# Designing a minibinder for a GNAT acetyltransferase

The target is a GNAT family acetyltransferase from Propionibacteriales.

Target sequence: MPWIEVHPAGPENEHALATLENAAWALELRARPRTGVDEPFFGPHRQPGDVLVAVEEPDGVILGHVDLDRQFTAPSNAHVLRLLNLLVSPAARGQGIGAKLLAAAVEEARVRGARKVEVRALATNATAVDLYTRAGFAEEARFHHEFALPDGRLVDDVWFARWIG

Starting binder: MDELDDKRMEKVLKRLSKAFPDFPDSTLDDLEEIDEDDRFVFQFKKDGEIELEVWDDDDGGLTIRFVDKKTGHYYMFWFSEDDEDEL

The two are predicted to dock like this:
């Protein structure tokens, strides 16, 4: 009987996560080019502990991930945690995986002492916008025509935030 | 805890024991409740560095989080009412 869990990634997840990002890439959802399955997923700015994975057990199938921002943050900004690259496998859509990842990320932010959680989405990513709104995030800023997609279209970048304490 | 709450918790412990080889095979007697605000918070009597948080989610199921504070390992799970009926 399969179940879903969310937990921090380990170094052994690198290839599976790179494969997932390659497979789930979509022009209207991302402003960056598709990455290769053999490109490094982890690096100095994305360590395994900064990535939460949704996994279907017992088979160990990675269904999605979300990254926690470990930027060089000034002490005055230390109360803010940013979520990046929330991604759900196309094969796992409709199972609430995005909501589970977001819920787990908010709990991790609380544990890390954050008082505010931020997340960004291209305005064209209606699924992400709906997900964040339903999870109690509110739009704080919209930067018009902030990104050019690979096909040349200019799209808005939307920032959402939720106060958690 | 009433008998219904105890039965739900026994199902949670059984599922955790199956899902995680390092999670001790446990019963309610192995737990001590240490907080009851928005969530039920338990710790293991033998190892107080392992905590279990349990709360209701909006969809009628349970959200469970456990943490091993010694290693930093933690996991979140979701049990639906359908899943509980099958245990």
């Amino acid at each position: 009987m399969p179940w879903i869990e969310v937990h921090p990634a380990g170094p052994e997840n690198e290839h599976a996560l790179a494969t997932l990002e390659n497979a789930a890439w979509a022009l209207e959802l991302r402003a960056r080019p598709r990455t290769g399955v053999d490109e490094p997923f982890f690096g100095p700015h994305r360590q395994p502990g900064d990535v939460l994975v949704a996994v279907e057990e017992p088979d160990g199938v990675i269904l999605g991930h979300v990254d926690l921002d470990r930027q060089f943050t000034a002490p005055s900004n230390a109360h803010v945690l940013r979520l990046l690259n929330l991604l759900v496998s196309p094969a796992a859509r409709g199972q609430g995986i995005g909501a589970k990842l977001l819920a787990a990320a908010v709990e991790e932010a609380r544990v890390r002492g954050a008082r505010k959680v931020e997340v960004r989405a291209l305005a064209t990513n209606a699924t992400a916008v709906d997900l964040y709104t339903r999870a109690g995030f509110a739009e704080e800023a919209r930067f018009h025509h902030e990104f050019a997609l690979p096909d040349g279209r200019l799209v808005d970048d939307v920032w959402f935030a939720r106060w958690i304490g | 805890m009433d008998e219904l709450d105890d039965k739900r918790m026994e199902k949670v412990l059984k599922r955790l024991s199956k899902a995680f080889p390092d999670f001790p095979d446990s019963t309610l007697d192995d737990l001590e409740e240490i907080d009851e605000d928005d969530r039920f918070v338990f710790q293991f009597k033998k190892d107080g560095e392992i905590e279990l948080e349990v709360w209701d989610d909006d969809d009628g199921g349970l959200t469970i989080r456990f943490v091993d504070k010694k290693t930093g390992h933690y996991y979140m799970f979701w049990f639906s009412e359908d899943d509980e009926d099958e245990l």

All structures and binding effects described here are predicted by computer, and none has been measured in the laboratory.

## The binder's fifth strand and its neighbors

What does F20V/R65E/W78Y/L87D do to the starting binder? Its F20 rests on target E5, R65 grazes target E107, E108 and V111, W78 packs against target V6 and K100, and L87 has no lasting contact. The variant is less likely to bind, by the model, and is dropped. It has no reliable placement, perhaps because E65 faces two like charges and tyrosine covers less surface than tryptophan.

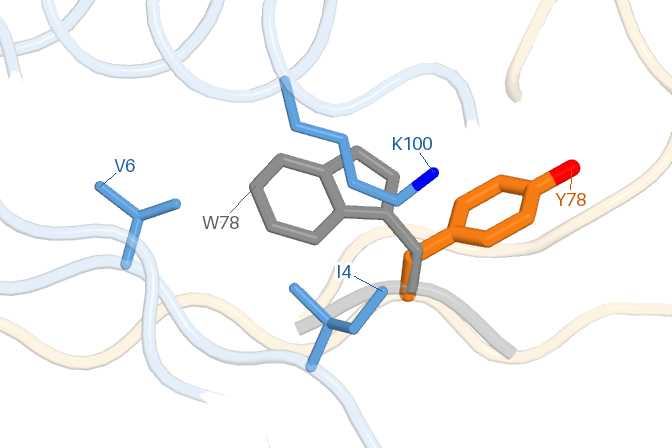
W78Y is laid onto the earlier pose beside target I4, V6 and K100, with the old side chain gray, the new one orange and target residues blue. In every panel, a dashed line is a polar contact in that particular model; the discussion ignores those that don't recur across predictions.

How does R15H/Y74M/Y75R/L87F compare? Binder R15 brushes target P2 and W3, while L87 is free. On the fifth strand, Y74 touches target P8 and hydrogen-bonds to E108, and Y75 lies against target E5 and H7. Predicted affinity is higher, making this the best design so far. M74 spreads over the target helix at A104, E107, E108 and V111, and R75 forms a salt bridge with target E5 while still touching H7. Binder R65 gains a salt bridge to target E107, and W78 a backbone hydrogen bond to target I4. Flexible packing and complementary charge probably both help, though neither is isolated.

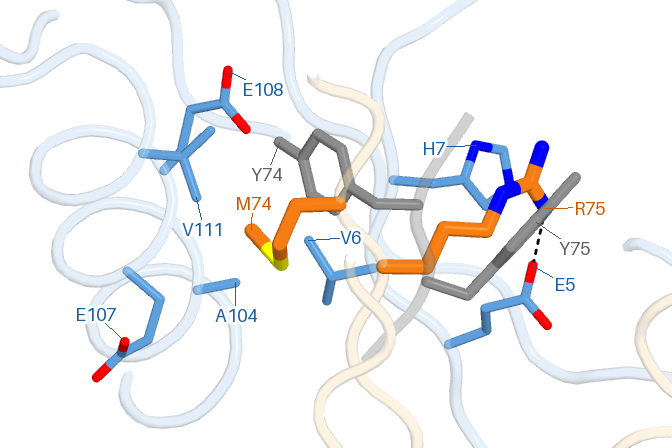
Y74M and Y75R are shown with target E5, H7, A104, E107, E108 and V111.

Building on that design, what comes of G72D/F79Y? Binder G72 only skims target V111, and F79 packs against target W3. The pair is predicted to destabilize the complex and is discarded. Neither new residue holds a steady contact, and binder R65 loses its salt bridge. Aspartate may suit the acidic helix poorly, and the added hydroxyl may upset packing against W3.

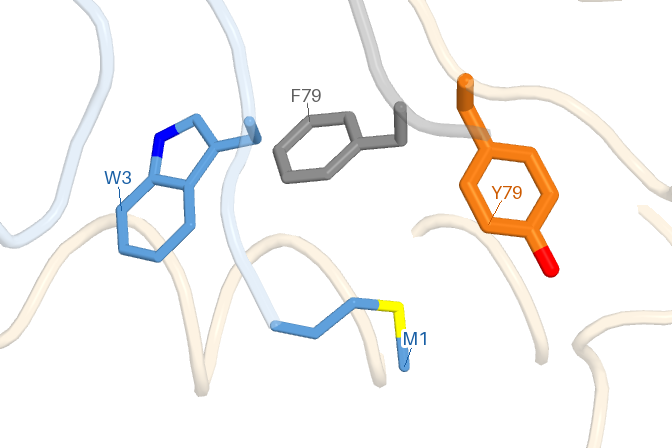
F79Y is shown with target M1 and W3.

Where does K18E/A19R/R65Y/R75K lead? In the binder's first helix, K18 grazes target W3 and A19 packs on it, while R65 and R75 pair with target E107 and E5, respectively. This variant is far inferior by the score and is set aside. No dependable pose emerges to explain why, but arginine may crowd W3, and tyrosine may fit poorly beside E107.

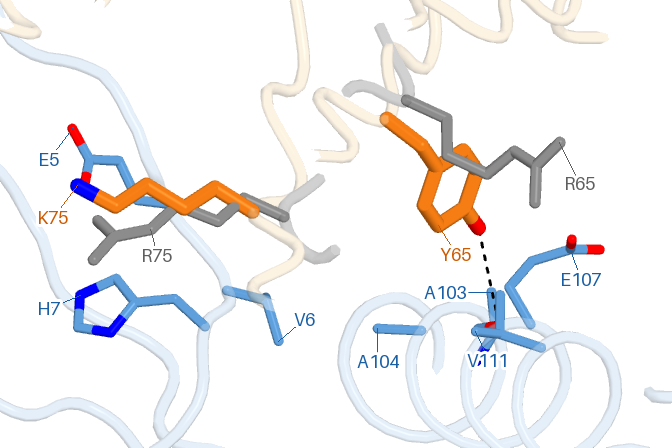
R65Y and R75K are shown with target E5, H7, E107 and V111.

What about A19L/R75S/F79E? Binder A19 and F79 both touch target W3, and R75 spans target E5 and H7. Predicted affinity is much lower, so the mutations are not kept. The model cannot settle on a complex. Plausibly serine is too short to replace arginine, and glutamate makes a poor partner for an aromatic ring.

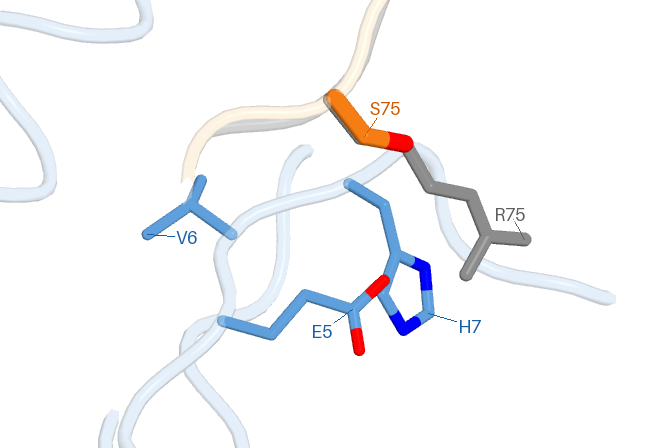
R75S is shown with target E5, V6 and H7.

How does A19D/R75L/F77I/F79L fare? It changes those same three positions, plus binder F77, which lies against target E5. The result is inferior by the score and is left behind. I77 and L79 both pack on target W3, but D19 hardly reaches it, and L75 keeps target H7 without the salt bridge to E5. Losing that charge pair may outweigh the retained packing.

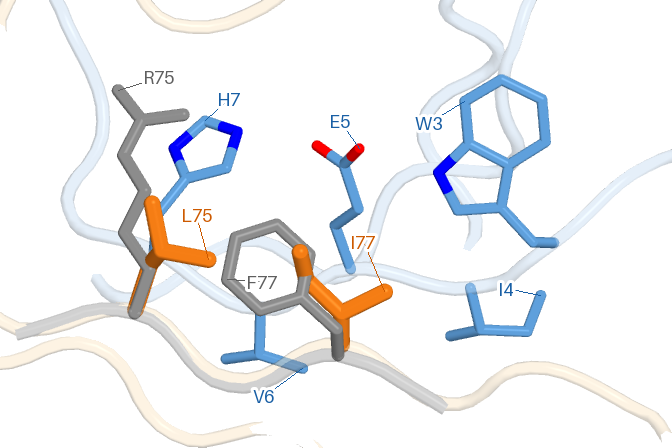
R75L and F77I are shown with target W3, E5 and H7.

What happens with A19I/R65Y/R75L/M76K? Besides binder A19 on target W3 and the two salt-bridging arginines, this alters M76, which hydrogen-bonds through its backbone to target V6 and packs on A104 and E107. By the model, binding becomes far less likely, and the variant is rejected. Its position on the target is uncertain. Both arginine bridges are necessarily gone, and lysine may bury a charge between the target's strand and helix.

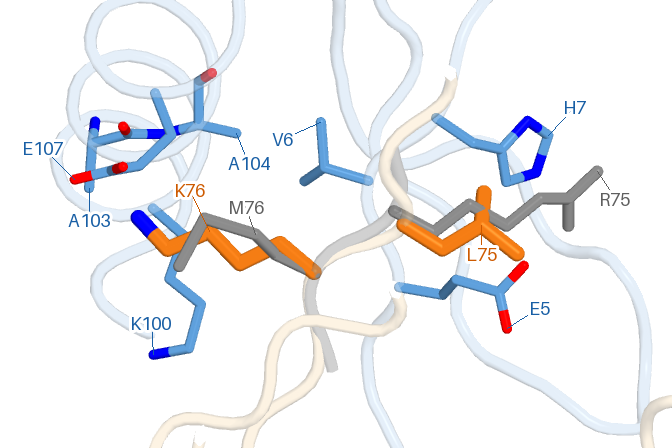
M76K and R75L are laid onto the earlier pose near target E5, V6, H7, A104 and E107.

## Along the target's helix

What is the effect of R65L/G72K? Binder R65, on the fourth strand, packs against target E107 and forms a salt bridge with it, while G72 scarcely meets target V111. The mutations are predicted to stabilize the complex and become part of the best design so far. L65 still packs on E107, and binder K72 and V67 now both touch V111. The salt bridge from position 65 thus appears dispensable, perhaps offset by broader packing and a lysine near the acidic helix.

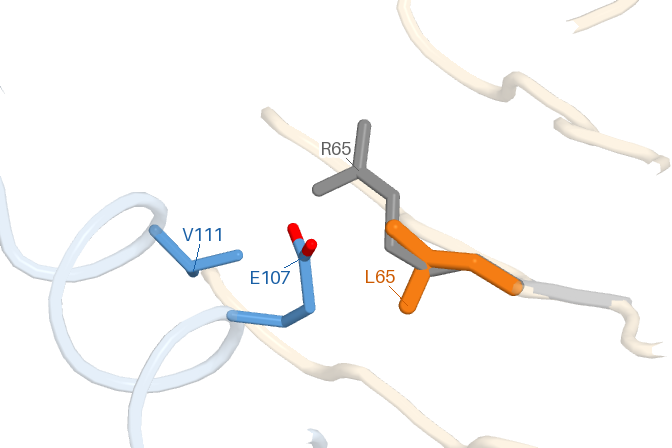
R65L is shown with target E107 and V111.

From there, what does K72P/M74R/F77R/F79Y bring? Binder K72 touches target V111, M74 covers target A104, E108 and V111, and F77 and F79 rest on target E5 and W3, respectively. The variant is much less likely to bind, by the model, and goes no further. No convincing pose is found. Proline may distort the fifth strand, and the arginines may sacrifice nonpolar packing despite the acidic residues nearby.

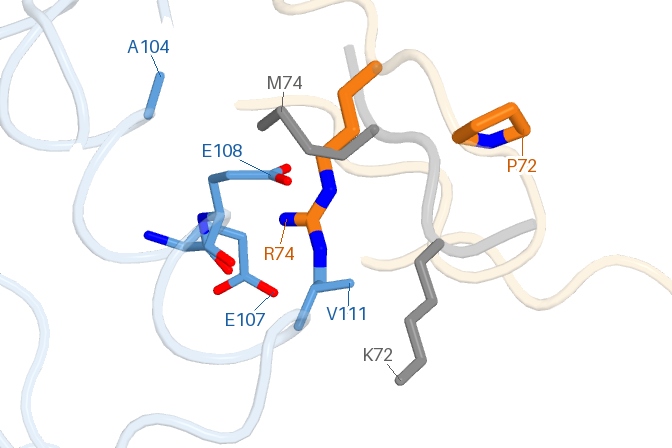
M74R and K72P are shown with target A104, E107, E108 and V111.

How does A19L/H73E/M76V turn out? Binder A19 touches target W3, H73 has no steady partner, and M76 pairs with the backbone of target V6 while packing on A103, A104 and E107. This variant is superior by the score and takes over as the best design so far. V76 keeps the backbone bond and the A104 contact, L19 just grazes target E5, and E73 stays free. Binder K11 and H15 now pack on target W3, and H15 hydrogen-bonds to E5. Valine's preference for strands may help, as may the extra helix contacts.

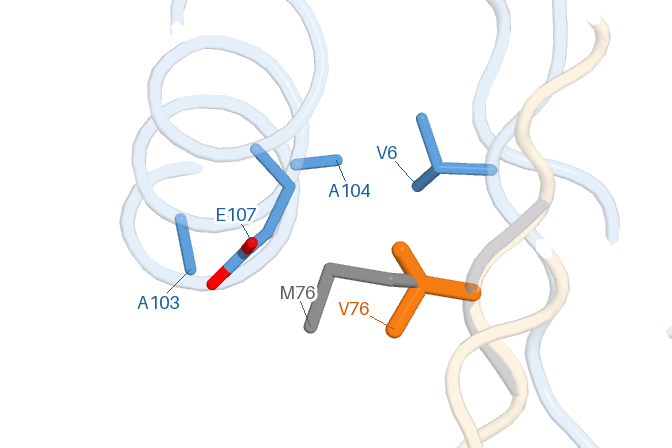
M76V is shown with target V6, A103, A104 and E107.

## Around the target's N-terminus and beyond

What follows from adding L31F/G48P/D82P? Binder L31 lies in the first strand, G48 and D82 lie in loops, and none steadily touches the target. The set is predicted to destabilize the complex greatly and is abandoned. There is no trustworthy pose, and lost contacts offer no explanation. Two prolines and a larger side chain may strain the binder's own fold.

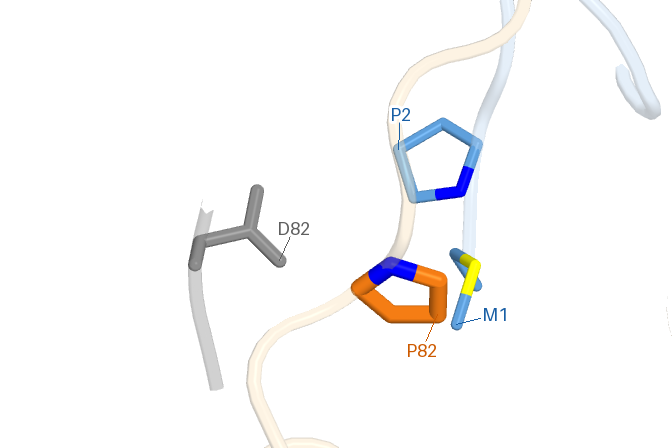
D82P is laid onto the earlier pose near target M1 and P2.

What would L4I/R8P/L65E/F77W do? In the binder's first helix, L4 brushes target M1 and R8 packs against it. Binder L65 rests on target E107, and F77 on target W3 and E5. Predicted affinity falls sharply, so the best design so far stands. The model gives no firm arrangement. Proline could break the helix, and glutamate at 65 again faces a like charge.

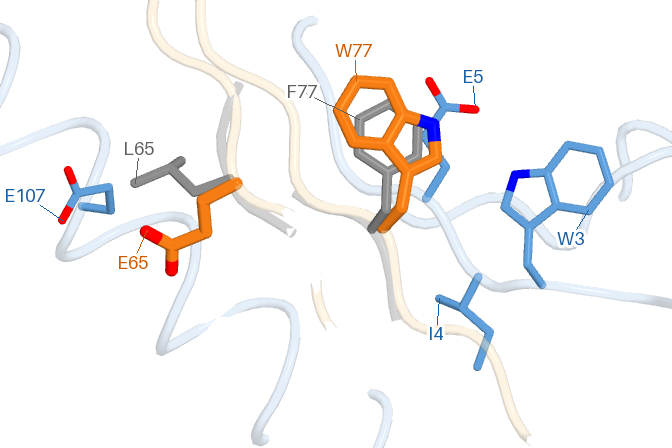
F77W and L65E are shown with target W3, E5 and E107.

And L19N/W78N? Binder L19 makes only glancing contact with target E5, whereas W78 bonds to the backbone of target I4 and packs on I4, V6 and K100. The pair is far inferior by the score and is not retained. No reliable pose results. Small, polar asparagine probably cannot cover the nonpolar patch beneath the tryptophan, although the change at 19 may contribute.

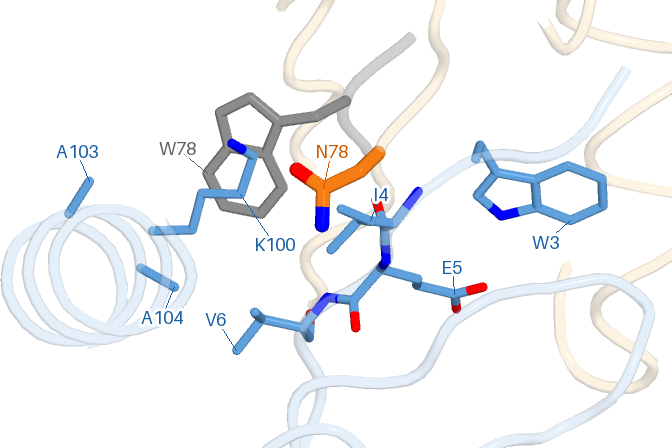
W78N is laid onto the earlier pose near target I4, V6 and K100.

How does the binder respond to K11V/E51T/T63V? Its K11 packs on target M1 and W3, while E51 and T63, on the third and fourth strands, have no lasting contacts. Predicted affinity is about the same, and the variant is not adopted. V11 keeps only W3, binder D83 picks up target M1, and binder R39 loses its salt bridge with target E107. These shifts may be minor or may cancel.

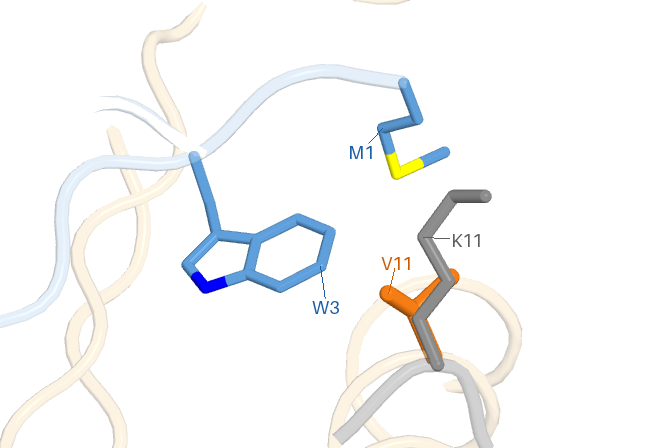
K11V is shown with target M1 and W3.

What does K11Q/F79W/D85E change? Binder K11 and F79 both lie against target M1 and W3, and D85 grazes M1. The model rates this variant far less likely to bind, and it is dropped. Its placement is unresolved. Tryptophan may be too bulky at 79, or glutamine may serve poorly at 11.

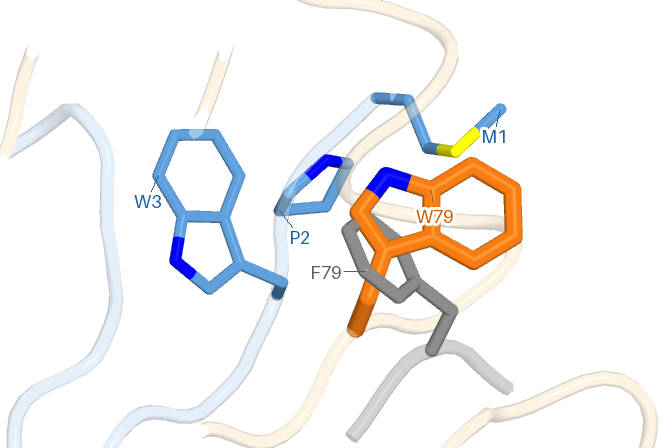
F79W is laid onto the earlier pose near target M1, P2 and W3.

Where does K11F/H15A/K72Y land? Binder K11 touches target M1 and W3, H15 packs on W3 and hydrogen-bonds to target E5, and K72 meets target V111. Predicted affinity is far lower, and the mutations are discarded. Y72 still reaches V111, but F11 and A15 hold no steady contacts. Binder K18 and L19 meet target M1 and W3 instead, suggesting that the helix has shifted to a less favorable position.

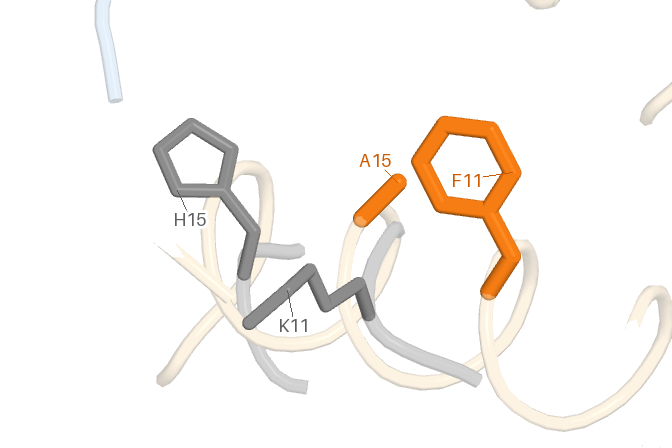
H15A and K11F are shown with the old binder laid onto the new pose, with no target residue near enough to draw.

What results from K11V/S26A/F42Y? Binder K11 rests on target M1 and W3, while S26, in a loop, and F42, on the second strand, lack steady contacts. The variant is about level by the score and is not carried forward. Again V11 keeps W3 and binder R39 loses its salt bridge, while A26 and Y42 stay free. Neither that bridge nor the M1 contact from position 11 seems essential.

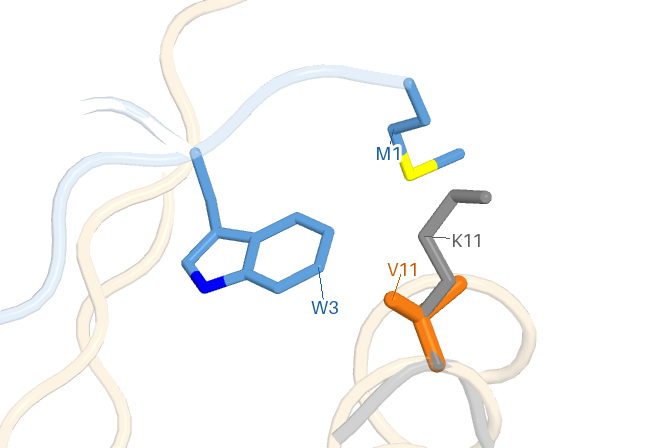
K11V is shown with target M1 and W3.

## The whole interface

The best design overall carries R15H/A19L/R65L/G72K/H73E/Y74M/Y75R/M76V/L87F. It is far superior to the start by the score, and its interface is modelled with confidence.

Final binder: MDELDDKRMEKVLKHLSKLFPDFPDSTLDDLEEIDEDDRFVFQFKKDGEIELEVWDDDDGGLTILFVDKKTKEMRVFWFSEDDEDEF

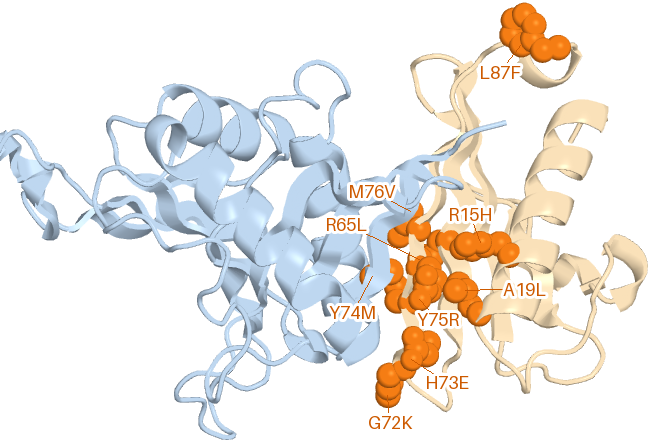
The final complex is shown with the target pale blue, the binder pale orange and side chains that differ from the start as orange spheres.

The predictions favor a binder strand that pairs with the target's N-terminal strand, through backbone bonds from binder 76 and 78 to target V6 and I4. Along it, they favor compact valine at 76, tryptophan at 78 over target I4, V6 and K100, and phenylalanines at 77 and 79 against target W3. Target E5 suits arginine at 75 and histidine at 15. The target helix around E107 and V111 suits packing from binder L65, V67, K72 and M74.

Since mutations came in groups, the cautions are inferences. The predictions discourage acidic residues at binder 65 and 72, charge at 76, a smaller residue at 78, replacement of R75 or F79, and prolines within the binder's helix or strands.